Q: The target is a lipoyl-binding domain-containing protein from Hyphomicrobiales, possibly just one domain of it: MNHVFELEGVDYQLWLSRWQQGYRLHFGDEVLASLDLSHQGDGCGLLTIAGATEPVRFAIDGDTIHLHMRGRTRILRYRDPLSAHALVKKDAGLLVARAPMPGVVVKTSVSPGDQISAGTALMVIESMKLESVIRSPQDGVVDRIHFNEGESFEHGAVLVTITEEGH

The starting design is an 83-residue minibinder: SLSPEQRELIQRYLDYEDEYPEAERRARREGSPESLRRVREVAAEIDYYFSEIYDNVSPEEFQEATFNLRVHAAFMLSLPDLL

Folding the sequences together gives this model.
């Protein structure tokens, strides 16, 4: 599942893996330089990048992350997949069909406004040279198709949004 | 605070998330049946453990468990040369 961060009004969808005592950032096909943070307590730390170490400060308040480094303050917001999933399911009656792995849309089988039932084919994707059918997890009405034929997507991307029918 | 069972779910989820990027790159590079099977298996395990976390862990508890990941990502994104 991808993690989403907002910085200065821009959403960044990225993948992190644990590496030694730090993390490696995966962005598309690239592995960017790793980064190590040594915690000094009370929101202070030493950040090591490419062999250079500098003092930093950080604080987290819910989904808001405050950073101070090199005389500058940055504010980011984290949208964890668990909160986003819970909100969509509970508050709006929305349900999402997510990509099980990276791929390309081969064919869309529904349109916005279509009435569908659980198990209805929504689209055909190609992933790692295999075609798969993405099916609706429940009854509902198609709200939005987020990727069109020929477009590529990452693992966990929201492909189709479905509303529960009724009022 | 998380129960031992909740911590295990999150740990398994993060372990498979750690493996996924390399498994995917291997599958694209090699295209072998084994490499394709492994990336599908890892993706399936991620989805399974995410579903278990969704049912058993609150968003606030999940955020607590991912604290270090979130801080590291935030610093990486704040660097002008990374993106």
């Amino acid at each position: 599942m991808n993690h989403v961060f907002e910085l200065e009004g821009v959403d960044y969808q990225l993948w992190l893996s644990r590496w030694q005592q730090g993390y490696r950032l995966h962005f598309g096909d690239e592995v960017l330089a790793s980064l190590d943070l040594s915690h000094q307590g009370d929101g202070c730390g030493l950040l090591t990048i490419a062999g250079a170490t500098e003092p930093v400060r950080f604080a987290i308040d819910g989904d808001t992350i405050h950073l101070h480094m090199r005389g500058r303050t940055r504010i980011l917001r984290y949208r964890d997949p668990l909160s986003a999933h819970a909100l969509v399911k509970k508050d709006a009656g929305l349900l999402v069909a997510r990509a099980p792995m990276p791929g390309v849309v081969v064919k869309t089988s529904v349109s916005p406004g279509d009435q569908i039932s659980a198990g209805t084919a929504l689209m055909v994707i190609e992933s790692m040279k295999l075609e798969s059918v993405i099916r609706s997890p429940q009854d509902g009405v198609v709200d939005r198709i987020h990727f069109n034929e020929g477009e590529s997507f990452e693992h966990g991307a929201v492909l189709v949004t479905i509303t529960e029918e009724g009022h | 605070s998380l129960s031992p069972e909740q911590r295990e779910l999150i740990q398994r989820y993060l372990d498979y998330e750690d493996e996924y990027p390399e498994a995917e790159r291997r599958a694209r590079r090699e295209g072998s049946p084994e490499s394709l099977r492994r990336v599908r298996e890892v993706a399936a395990e991620i989805d399974y453990y995410f579903s278990e976390i969704y049912d058993n862990v609150s968003p606030e508890e999940f955020q607590e468990a991912t604290f270090n990941l979130r801080v590291h990502a935030a610093f990486m994104l704040s660097l002008p040369d990374l993106l």

Where do they meet?

A: The binder's third helix lies across target strands bearing Phe5, Tyr23, Leu37, Phe58 and Leu67. Its first helix runs past the target's Trp15 and Arg18, and its second reaches the target's Leu82, His85 and Met101. All structures and outcomes here are computed estimates rather than measurements. Each variant is compared with the template, the best design so far.

Q: Does swapping the binder's alanine 74 to leucine raise, lower or preserve predicted binding?

A: It lowers it. Ala74, in the third helix, nestles against the target's Ile65, Leu67 and Leu76. The variant cannot be placed reliably, which suggests that leucine is too large for this spot.

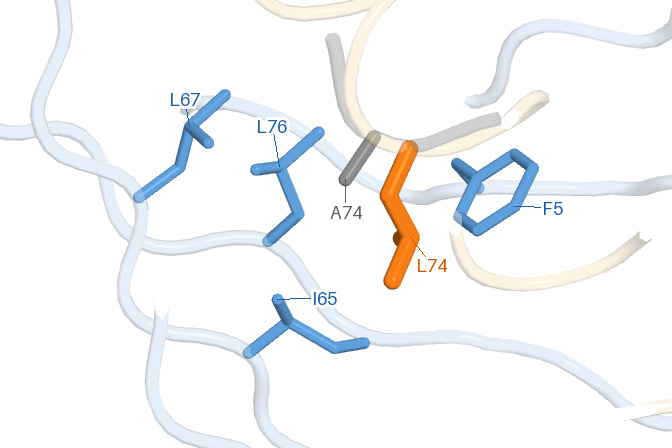
Alanine 74 to leucine near target Phe5, Ile65, Leu67 and Leu76, with the old side chain gray, the new one orange and target residues blue. The close-ups each come from a single predicted structure, whose polar contacts are dashed; the description keeps to bonds found in a majority of the models.

Q: Claim: aspartate 18 to tyrosine with valine 57 to glycine makes a better binder. Agree?

A: Disagree; it is predicted to bind worse. Asp18, in the first helix, forms a salt bridge with the target's Arg18 and a hydrogen bond to its backbone. Val57, in a loop, only grazes target Leu82. The variant has no dependable pose. Losing the charge or loosening the loop could be responsible, but the swaps cannot be separated.

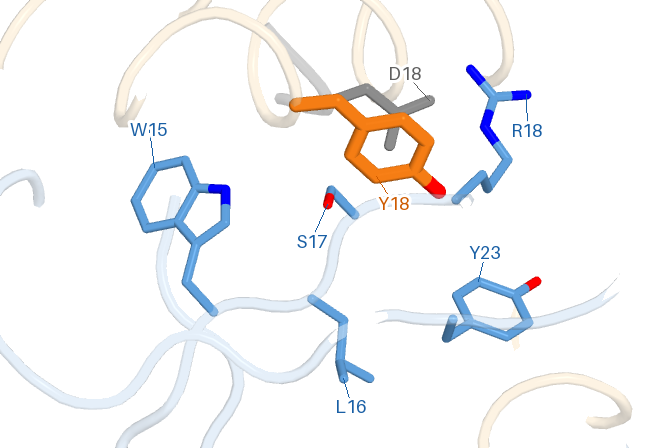
Aspartate 18 to tyrosine, laid onto the template's pose, near target Trp15, Ser17, Arg18 and Tyr23.

Q: True or false: aspartate 15 to glutamine costs some binding.

A: False; predicted binding is retained. Asp15, in the first helix, also pairs with target Arg18, whereas glutamine makes no lasting contact. That salt bridge seems dispensable, perhaps because the binder's Asp18 remains. The template keeps aspartate.

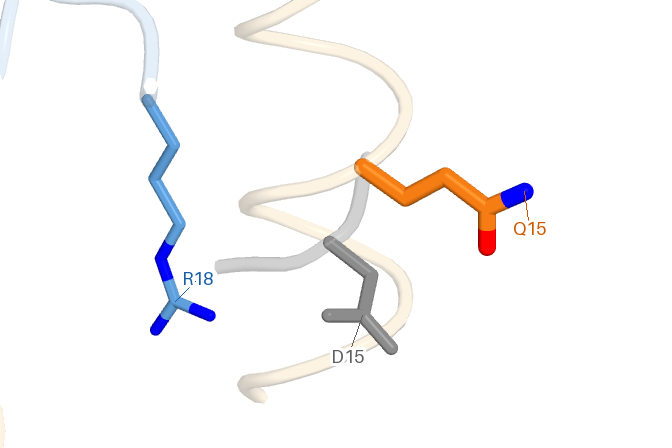
Aspartate 15 to glutamine near target Arg18.

Q: What does serine 78 to phenylalanine do to binding?

A: It raises it in the prediction. At the end of the third helix, serine touches only the target's Arg74. The ring keeps that contact and adds target Leu67, plausibly covering hydrophobic surface that serine cannot reach. This variant becomes the template.

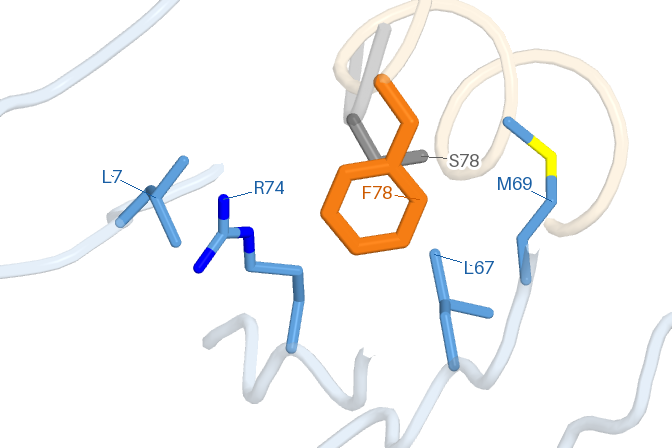
Serine 78 to phenylalanine near target Leu7, Leu67, Met69 and Arg74.

Q: Claim: leucine 14 to valine improves on that template. Agree?

A: Disagree; it is predicted to be about equal. Leu14, in the first helix, rests against the target's Met1 and Arg18, while the shorter valine just brushes Met1. The binder's Tyr13 gains contact with Met1, which may compensate. Leucine stays.

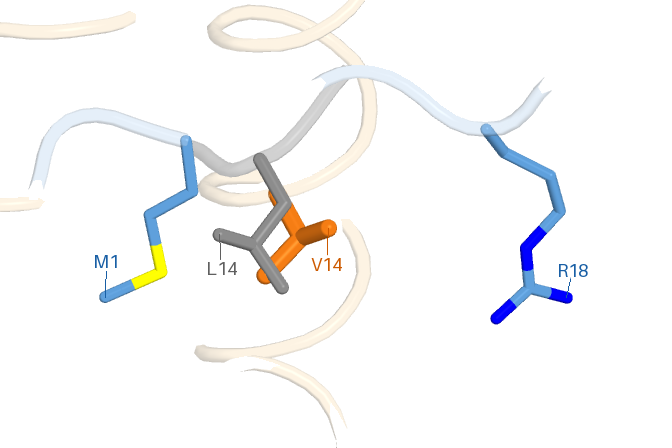
Leucine 14 to valine near target Met1 and Arg18.

Q: True or false: valine 71 to alanine gives up some binding.

A: True, predicted binding drops. Val71, in the third helix, fits against the target's Leu37 and Phe58. Alanine scarcely reaches Leu37 and loses Phe58, probably leaving a gap in the hydrophobic packing.

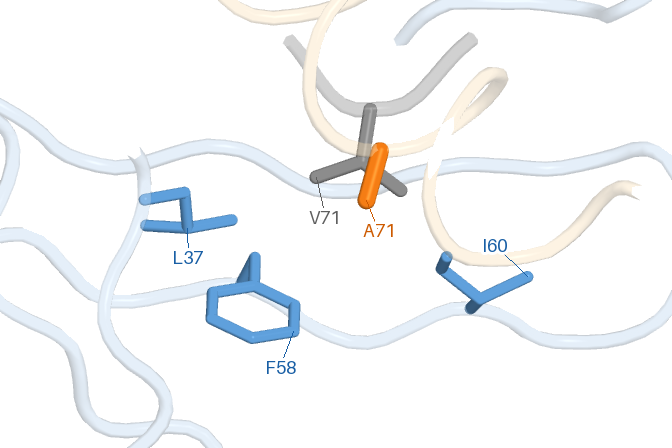
Valine 71 to alanine near target Leu37, Phe58 and Ile60.

Q: Does asparagine 68 to isoleucine raise, lower or preserve binding?

A: It lowers predicted binding sharply. Asn68, also in the third helix, hydrogen-bonds to the target's Tyr23 and His39. Isoleucine's side chain can make neither bond, and no reliable pose emerges. This spot appears to need a polar partner.

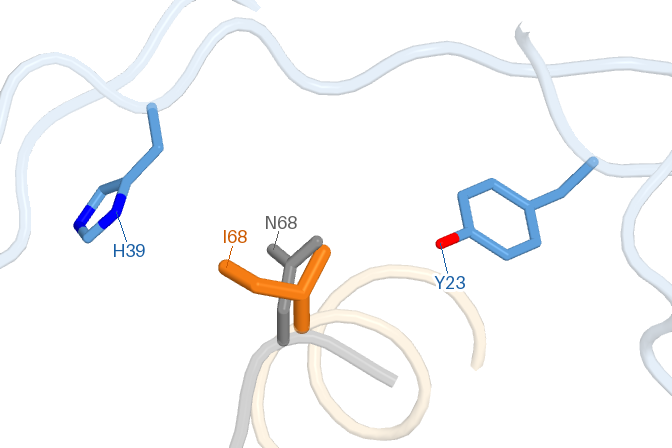
Asparagine 68 to isoleucine near target Tyr23 and His39.

Q: Claim: serine 51 to aspartate with leucine 69 to glutamate binds better. Agree?

A: Agree, it is predicted to bind better. In the second helix, Ser51 has no stable contact, and aspartate lightly touches target His85. In the third, Leu69 lies against the target's Met1, His3, Leu16 and Tyr23; glutamate keeps only Tyr23 but hydrogen-bonds to it. That bond may help, though neither swap can be credited alone. Both enter the template.

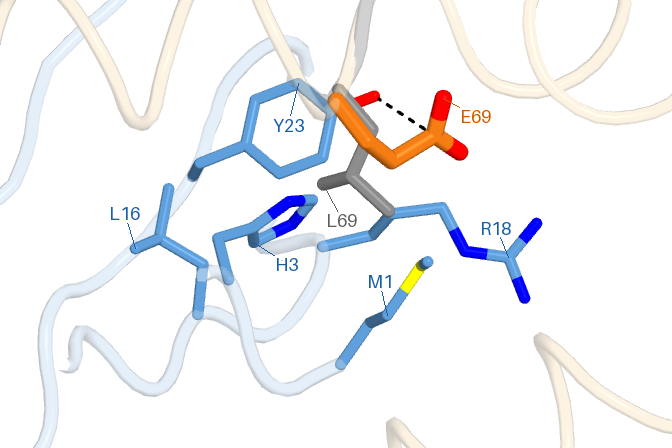
Leucine 69 to glutamate near target Met1, His3, Leu16, Arg18 and Tyr23.

Q: True or false: phenylalanine 75 to methionine weakens binding.

A: True, according to the prediction. Both side chains, in the third helix, touch the target's Leu47, Val56, Phe58 and Leu67. With methionine, however, the binder's Phe67 and Val71 lose target Phe58, and its Ala74 loses target Leu67. The rigid ring may keep this stretch seated better than a flexible chain does.

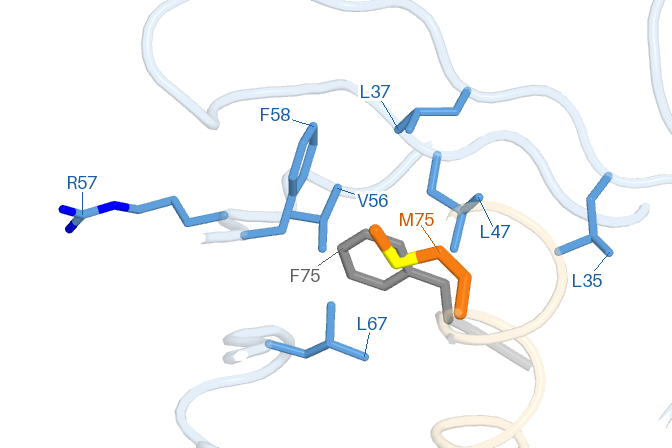
Phenylalanine 75 to methionine near target Leu47, Val56, Phe58 and Leu67.

Q: Which way does aspartate 81 to glutamate move binding?

A: Predicted binding is preserved. Asp81, in the binder's tail, forms salt bridges with the target's Arg72 and Arg74 and a backbone hydrogen bond with Arg70. Glutamate holds none of these steadily, so they seem to add little, perhaps because the tail is mobile. Aspartate stays.

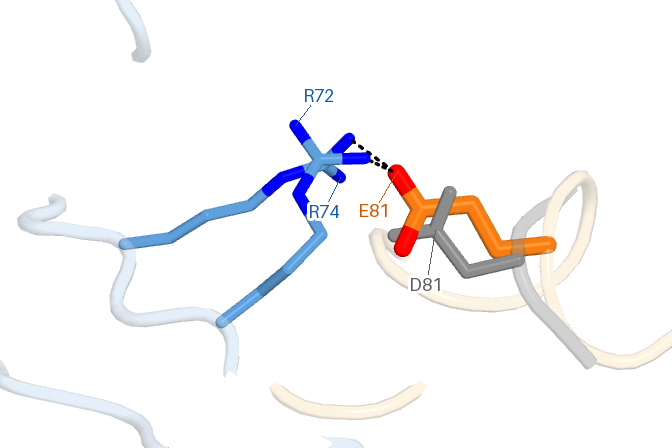
Aspartate 81 to glutamate near target Arg72 and Arg74.

Q: Claim: leucine 79 to tyrosine beats the template. Agree?

A: Agree, the prediction improves. Just past the third helix, Leu79 touches target Ala33. Tyrosine instead lies against the target's Ile49 and Met69 and hydrogen-bonds to Glu54, so a ring with a polar tip seems to suit this mixed surface. The binder's Glu69 also shifts its side-chain hydrogen bonding from target Tyr23 to His3 and the Met1 backbone. Tyr79 is carried forward.

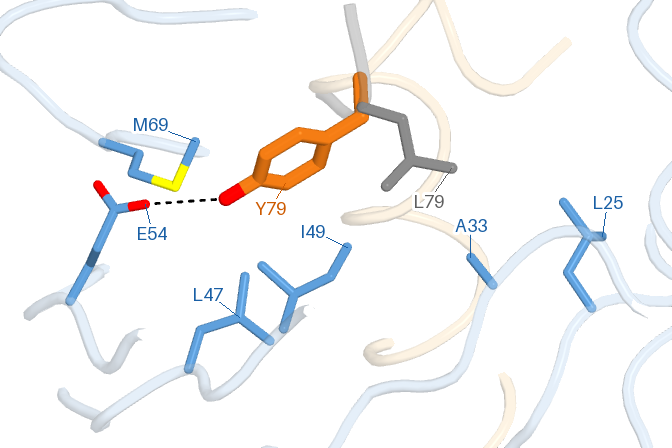
Leucine 79 to tyrosine near target Ala33, Ile49, Glu54 and Met69.

Q: True or false: phenylalanine 50 to leucine costs binding.

A: True, and the predicted loss is large. Phe50, in the second helix, spans Pro81, Leu82 and His85 on a target helix. Leucine keeps only His85, and the binder's Tyr54 and Pro59 also lose contacts there. The broad ring likely anchors this patch.

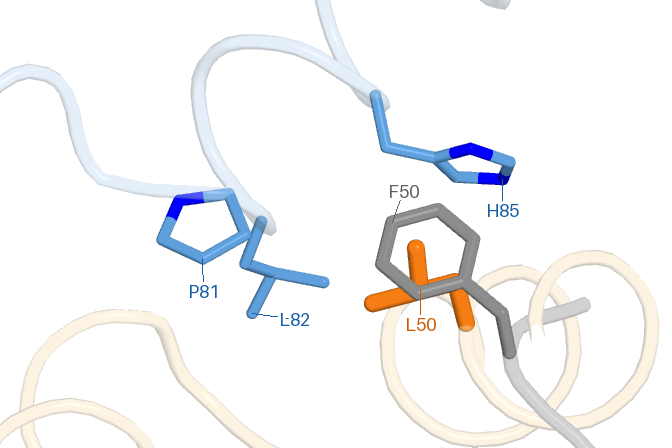
Phenylalanine 50 to leucine near target Pro81, Leu82 and His85.

Q: Does glutamine 11 to glutamate raise, lower or preserve binding?

A: It preserves it, as modelled. Gln11, in the first helix, hardly meets target Arg18, while glutamate forms a salt bridge with it. The binder's Asp15 and Asp18 are already close by, so another acid may be redundant. The template is unchanged.

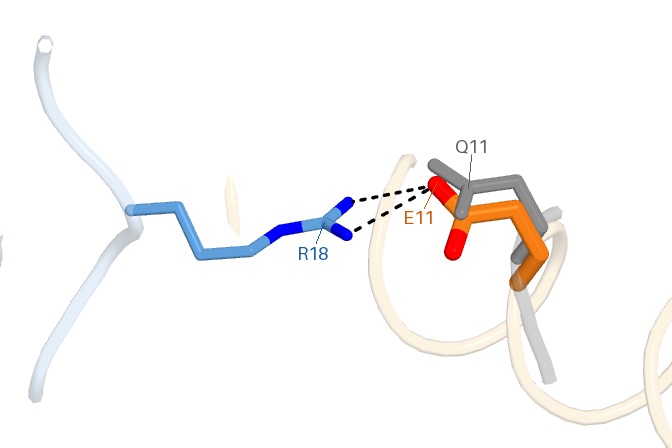
Glutamine 11 to glutamate near target Arg18.

Q: Claim: glutamate 24 to methionine gives a better binder. Agree?

A: Agree, stronger binding is predicted. Glu24, in the first helix, touches target Met128. Methionine reaches both Met128 and Met101, and the binder's Pro33 and Leu36 gain contact with target Leu130 and Met101, respectively. A nonpolar chain probably suits these methionines better than a charge. The swap joins the template.

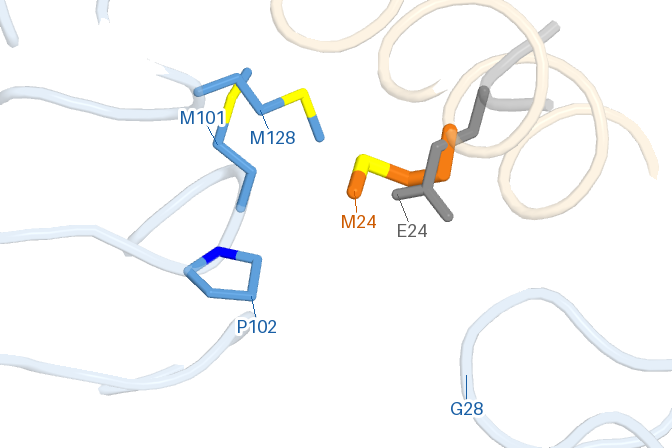
Glutamate 24 to methionine near target Met101, Pro102 and Met128.

Q: True or false: glutamate 69 to tyrosine sacrifices binding.

A: True, predicted binding falls steeply. Tyrosine still touches the target's His3 and Tyr23 and gains a hydrogen bond to Arg18, but it loses Leu16 and glutamate's hydrogen bonds to His3 and the Met1 backbone. The bulky ring may fit poorly here, although the contacts don't fully explain so large a drop.

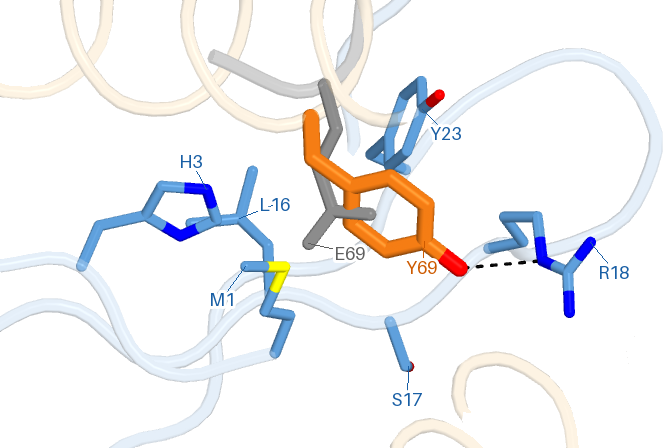
Glutamate 69 to tyrosine near target Met1, His3, Leu16, Arg18 and Tyr23.

Q: Which design is best overall?

A: The one carrying Met24, Asp51, Glu69, Phe78 and Tyr79. It has a confidently modelled interface and is predicted to bind far better than the start.

Its sequence is: SLSPEQRELIQRYLDYEDEYPEAMRRARREGSPESLRRVREVAAEIDYYFDEIYDNVSPEEFQEATFNERVHAAFMLFYPDLL

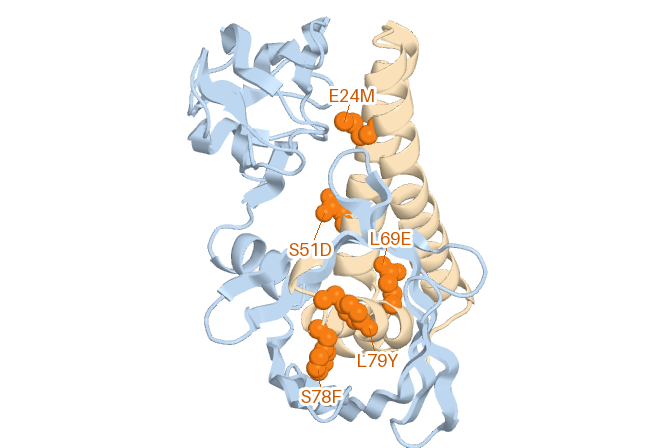
The final complex, with the target pale blue, the binder pale orange and side chains that differ from the start as orange spheres.

Q: What does this target want from a binder?

A: The predictions favor a closely fitted third helix, with small Ala74, Val71 against target Leu37 and Phe58, and aromatic Phe75 and Phe78, followed by Tyr79. Its polar positions matter too: Asn68 for target Tyr23 and His39, and Glu69, introduced together with Asp51, near target His3. Elsewhere they favor Phe50 against target Pro81, Leu82 and His85, and nonpolar Met24 between target Met101 and Met128. Asp18 is worth keeping, though it is never swapped alone.

They disfavor extra bulk at binder position 74, tyrosine at 69, a hydrophobic residue at 68, a smaller one at 71, and losing the rings at 50 or 75. Salt bridges from positions 11, 15 and 81 make little predicted difference.